# Designing a minibinder against L-threonylcarbamoyladenylate synthase

The surface this binder covers is a patch of helices and a connecting loop, with exposed hydrophobic side chains bordered by polar and charged ones. It belongs to L-threonylcarbamoyladenylate synthase from an unclassified member of the Acidobacteriota.

Target sequence: MGEDYLAEIIPVSSSKPEDEIISYAANVIRRGELIAFPTDTLYCIAADPFNLSAVGKVFEAKSRAWDRSLPLFVNSIDQVSQLAKDLPSRFYLLAHRYWPGPLAVIVEADSCVPLKVTGNTRRLAVRHPKAVLALRLLEKFGMPLIATSANVSGHPTGKDAHEVNEALGGHISLILDSPVGEQSIATTVDVTVPKWRLIREGAILEEELREFLGD

Starting binder, 65 residues: MTKEEREKEEEALARLMHRLFAKQKERNPKWTKERVKEEKRIIQEVFKDNPRASKAYKKFMKLLD

Backbone model:
Amino acid sequence: MGEDYLAEIIPVSSSKPEDEIISYAANVIRRGELIAFPTDTLYCIAADPFNLSAVGKVFEAKSRAWDRSLPLFVNSIDQVSQLAKDLPSRFYLLAHRYWPGPLAVIVEADSCVPLKVTGNTRRLAVRHPKAVLALRLLEKFGMPLIATSANVSGHPTGKDAHEVNEALGGHISLILDSPVGEQSIATTVDVTVPKWRLIREGAILEEELREFLGD
Amino acid sequence: MTKEEREKEEEALARLMHRLFAKQKERNPKWTKERVKEEKRIIQEVFKDNPRASKAYKKFMKLLD
């Protein structure tokens, strides 16, 4: 068996991720390779959104249609302002109330975001995650990261590093082994349309959003 | 989190929003004077029943004029 059939699996502390391991993972991403890591909801694939080879690898790993956008993790509203063409006040209000946390917001992408990342839609889902491991990876990498569920499209996401390796190990160089959090999947809201639109209900219920936003 | 800490975080957000609105107003032709008014109205509506939070936002929203 060649190394192309297995990912390297490295245990990592979820509460105090070891800096050496985080630095190693960030360097794997900088090389244009994929990693998998657990979040507060599920395992995610991380990749460099500005490396087109890495982006291509994500679509191949997931057997994902190229017309589907890839979501990004960010670690600040300021990072979003550099990725987005237009940010309405509802974006800032949602981010202030729910970030870091289980909310993804779809915004109009700036031209600096590769079209392949947006699936040619010029729409981009962004989230400021709460999971410490995700935050440490973002900090060490120093830029937004692709962060999409670690599964082949239409299949469930593996519950641990072993299951992720079975499903995706031939596509992923490194899996960070730590427990997945117990949070419900992220809610996704689109603010690029008049007012706003719920795309997927998750941890934040539609009724809560209507009470907060007044619609 | 203490009341004082929460108030500092709200003020920091208001300053961030002011900076980012000013940036968009100058660089995005869709951010007309009418658009800025509408965006201010949306913010005020969300905070109409929270006078403590709205004080900081009102102060910084005036800076967009």

The binder's first helix lies across target Ile77, Tyr92 and His96, its loop meets target Asp86, and its second helix covers target Pro88, Ser89 and Leu93. All structures and outcomes here are computed, not measured.

## The second helix at target Ser89

Outcome of Glu39Ala: it is predicted to destabilize the complex greatly. Binder Glu39 rests against target Pro88 and Ser89, hydrogen bonding to both the backbone and side chain of the serine. Alanine has no reliable modelled pose, which suggests that the lost carboxylate helps position the binder.

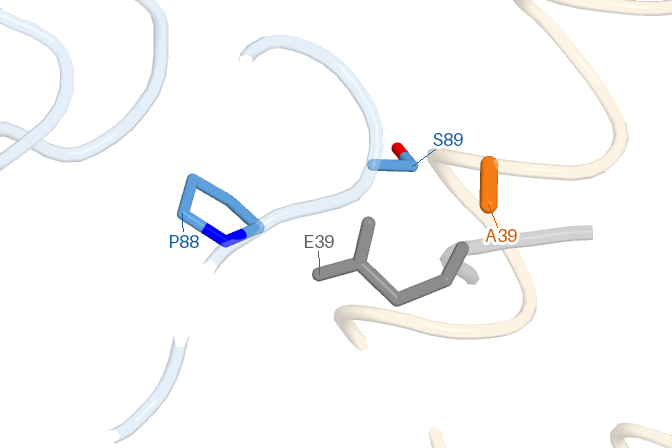
Glu39Ala beside target Pro88 and Ser89, with the old side chain gray, the new one orange and the target residues blue. The close-ups each come from a single predicted structure, whose polar contacts are dashed; some don't hold up in repeat predictions, and the text doesn't count them.

It seems that Glu10Gln + Glu39Thr, placed in the starting design, is very unfavorable to predicted binding. Binder Glu10 only grazes target His96, and the mutant's placement is uncertain. Threonine may be too short to replace glutamate at target Ser89, though the two mutations are not separated.

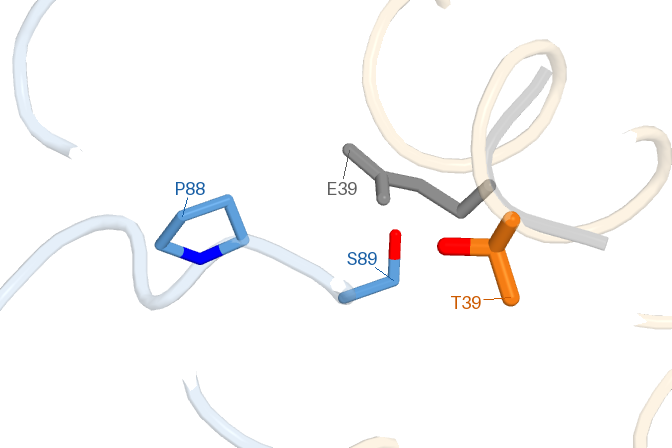
Glu39Thr beside target Pro88 and Ser89.

For this binder, Glu39Asp + Phe47His severely hinders modelled binding, so the starting design stays. No dependable pose emerges. Aspartate keeps the charge but shortens the reach, while histidine puts a more polar ring where binder Phe47 meets target Leu93. Either could contribute.

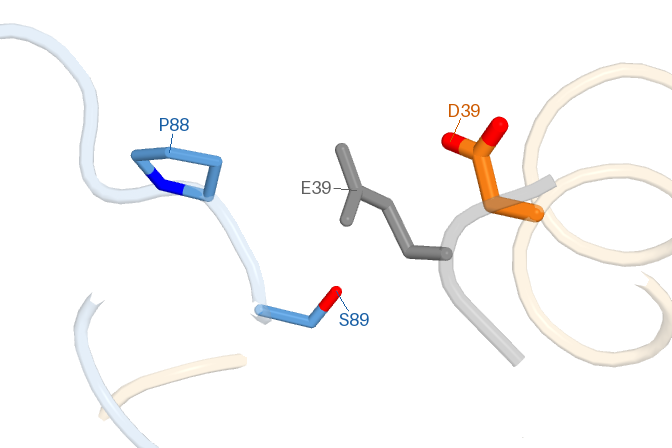
Glu39Asp overlaid on the earlier design's pose, near target Pro88 and Ser89.

## Around target Tyr92 and His96

After Leu20Ala, the binder is expected to gain affinity, and this becomes the best design so far. Binder Leu20 touches target Ser81 and Tyr92, whereas alanine keeps only Tyr92. Binder Leu16 now reaches target Tyr92 and binder Met17 reaches target Ser89, so the helix may settle differently. That apparently outweighs losing binder Arg19's salt bridge to target Asp78 and binder Gln24's contacts with target Leu87.

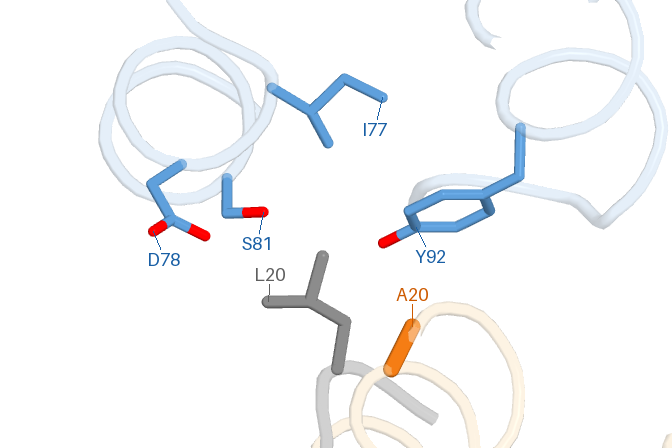
Leu20Ala among target Ile77, Asp78, Ser81 and Tyr92.

Let's talk about Glu9Ser + Phe47Leu. It helps predicted binding, and both mutations carry forward. Binder position 9 now hydrogen bonds to target His96 through its side chain, where before it used its backbone. Binder Leu47 only brushes target Leu93, but neighboring Val46 gains contact with target Leu213, while binder Asn28 loses its hydrogen bond to target Asp86. Neither mutation can take sole credit.

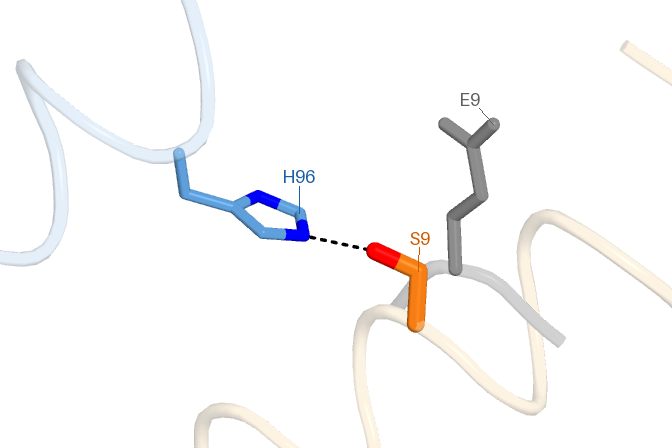
Glu9Ser beside target His96.

## The edge along target Asp86

Outcome of Asn28Val + Glu39Asp: the modelled complex is much less stable than with the best design so far, and its arrangement is unclear. Binder Asn28 hardly contacts target Asp86 at this stage, so shortening Glu39 is the likelier cause.

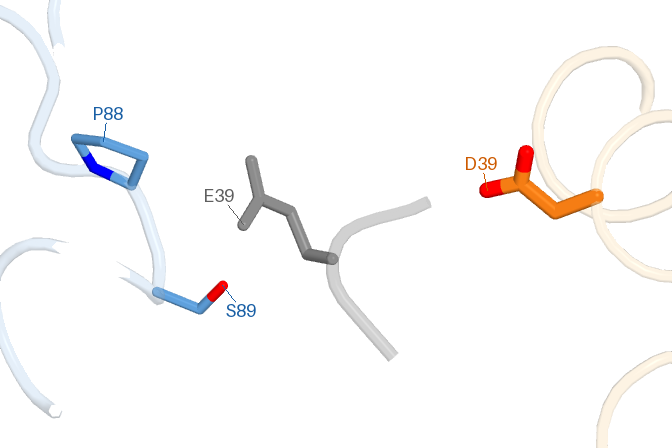
Glu39Asp superimposed on the earlier design's pose, with target Pro88 and Ser89.

It seems that Met17Ile + Arg35Lys is strongly unfavorable to computed binding. Binder Ile17 keeps target Tyr92 but loses methionine's contact with target Ser89. Binder Lys35, though still positive, does not reproduce arginine's salt bridge to target Asp86. Both swaps look conservative, but shape and reach may matter at either site.

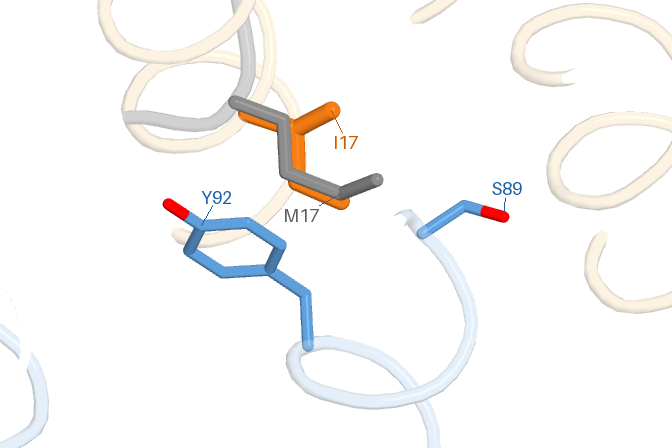
Met17Ile beside target Ser89 and Tyr92.

## From target Asp78 across to His96

For this binder, Leu16Tyr + Lys40Leu helps predicted binding, and the pair is kept. Binder Tyr16 preserves leucine's packing against target Ile77 and Tyr92 and adds a hydrogen bond to target Asp78. A ring tipped with a hydroxyl plausibly suits this boundary between greasy and acidic surface. Binder Met17 also gains target Leu93. Binder position 40 makes no lasting target contact either way, though it could act indirectly.

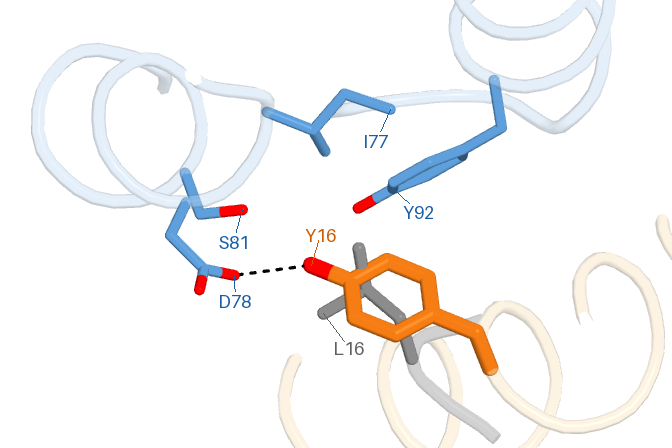
Leu16Tyr among target Ile77, Asp78, Ser81 and Tyr92.

After Glu10Arg, expect a large loss in affinity relative to the best design so far. The glutamate's faint touch on target His96 disappears, as does binder Met17's contact with target Leu93. These small changes do not explain so large a drop, although the charge reversal may play a part.

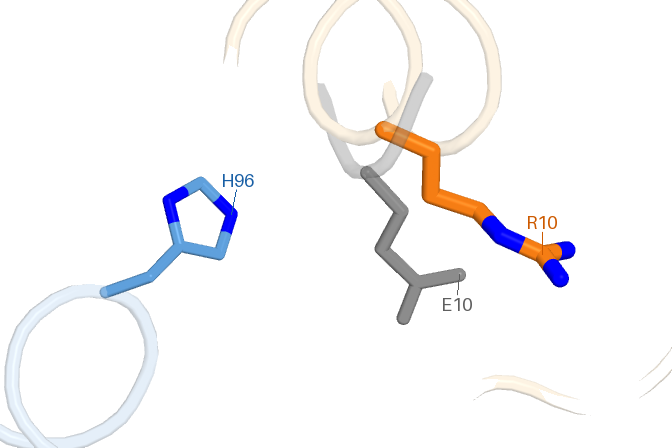
Glu10Arg near target His96.

Let's talk about Tyr16Asp + Glu39Gln. It badly hurts predicted binding. Binder Asp16 gives up tyrosine's contacts with target Ile77, Asp78 and Tyr92, merely skimming His96. Binder Gln39 still hydrogen bonds to target Ser89 but loses Pro88. Removing the ring may therefore account for much of the damage, though neither mutation is isolated.

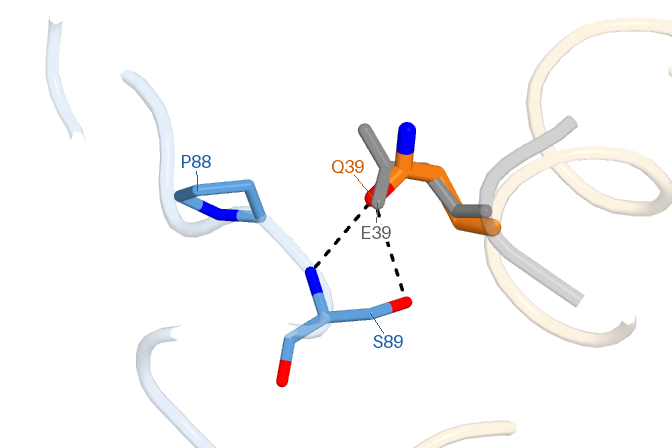
Glu39Gln beside target Pro88 and Ser89.

Outcome of Ala20Glu + Met61Ile: it stabilizes the modelled complex and becomes the best design so far. The contacts offer no clear reason. Neither new side chain steadily touches the target, so binder position 20 loses target Tyr92, and binder Tyr16 also lets go of target Ile77 and Asp78. In return, binder Leu13 regains target Tyr92 and binder Asn28 bonds to target Asp86 again. Evidently position 20 need not be small.

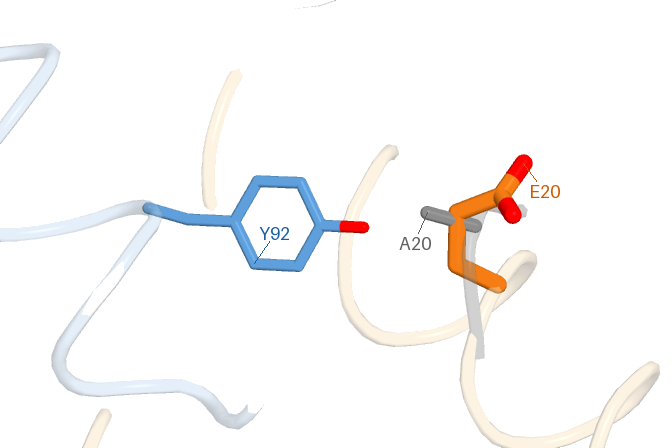
Ala20Glu near target Tyr92.

It seems that Leu13Glu + Tyr16His + Glu39Tyr is highly unfavorable to predicted binding. The mutant cannot be placed reliably. Binder Leu13 normally nestles against target Tyr92, Leu93 and His96, where a charge is probably costly. The smaller ring at binder position 16 and the loss of Glu39's carboxylate could add to that.

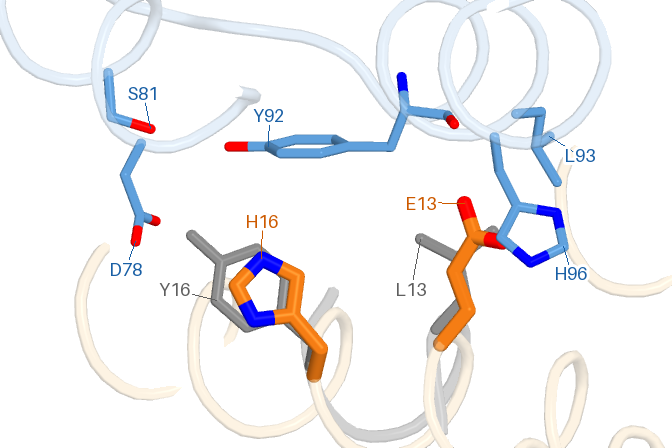
Leu13Glu + Tyr16His overlaid on the earlier design's pose, with target Asp78, Ser81, Tyr92, Leu93 and His96.

For this binder, Glu10Leu + Tyr16Asp + Leu47Arg greatly hinders computed binding. Binder Asp16 still touches target Tyr92 and bonds to His96, but it sits near the like charge of target Asp78, a plausible penalty. Binder Ser9 loses its bond to target His96, binder Leu10 makes no stable contact, and binder Arg47 still lies against target Leu93. A restored salt bridge from binder Arg19 to target Asp78 does not compensate.

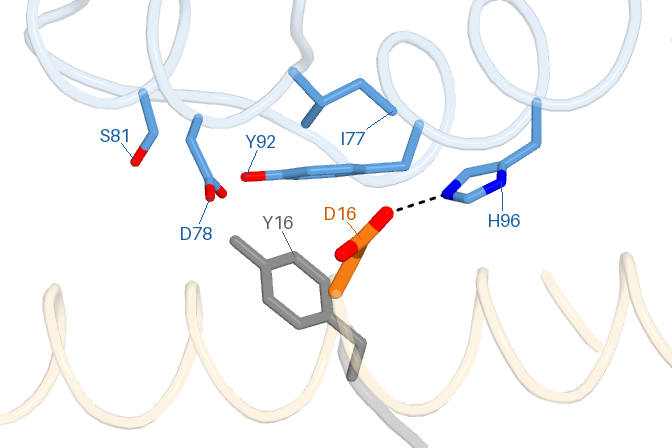
Tyr16Asp among target Ile77, Asp78, Ser81, Tyr92 and His96.

## The second helix between target Ser89 and Leu93

After Ala22Leu + Ile43Gly, predicted affinity falls far below that of the best design so far. Binder Ala22 has no regular target contact, while binder Ile43 leans on target Ser89. With no trustworthy pose for the mutant, the contacts cannot say which change matters.

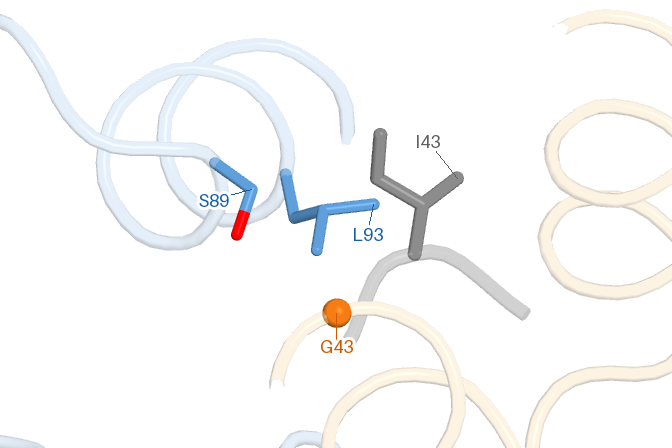
Ile43Gly overlaid on the earlier design's pose, near target Ser89 and Leu93.

Let's talk about Val36Ile + Ile43Gly + Leu63Glu. It helps predicted binding, and all three are kept. Binder Gly43 scarcely reaches target Ser89 and Leu93, and binder positions 36 and 63 make no steady contact before or after. The gain may be indirect: binder Tyr16 recovers target Ile77 and Asp78, and binder Glu20 settles against target Tyr92. Since glycine is tolerated here, the previous loss may stem from Ala22Leu or from that particular pairing.

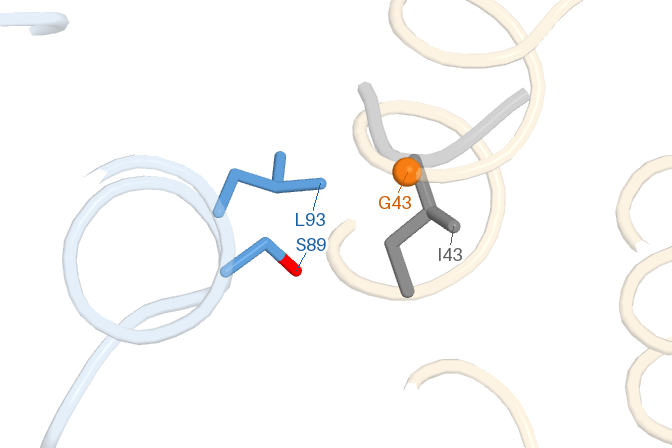
Ile43Gly near target Ser89 and Leu93.

## What this target wants

That last mutant is the best overall, and is predicted to bind far better than the starting design.

Final binder: MTKEEREKSEEALARYMHREFAKQKERNPKWTKERIKEELRIGQEVLKDNPRASKAYKKFIKELD

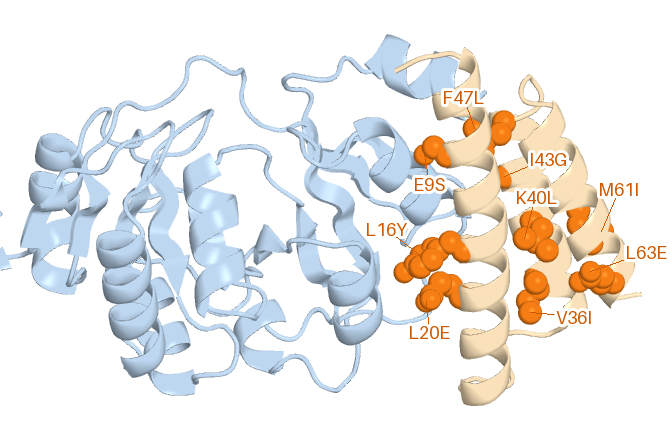
The whole final complex, with the target pale blue, the binder pale orange and side chains that differ from the start as orange spheres.

On the binder's first helix, the predictions favor a hydrophobic face of Leu13, Tyr16, Met17 and Phe21 around target Tyr92. Hydrogen bonds border it, from binder Tyr16 to target Asp78, binder Ser9 to target His96, and binder Asn28 and Trp31 to target Asp86. On the second helix, they favor glutamate at position 39 for target Ser89, with hydrophobic Val46 and Leu47 covering target Leu93.

Every mutant that replaces binder Glu39 fares far worse, although only alanine is tested alone. The predictions also disfavor arginine at binder position 10 and prefer alanine or glutamate to leucine at 20. Less certainly, because those mutations come with others, they argue against acidic side chains at binder positions 13 and 16.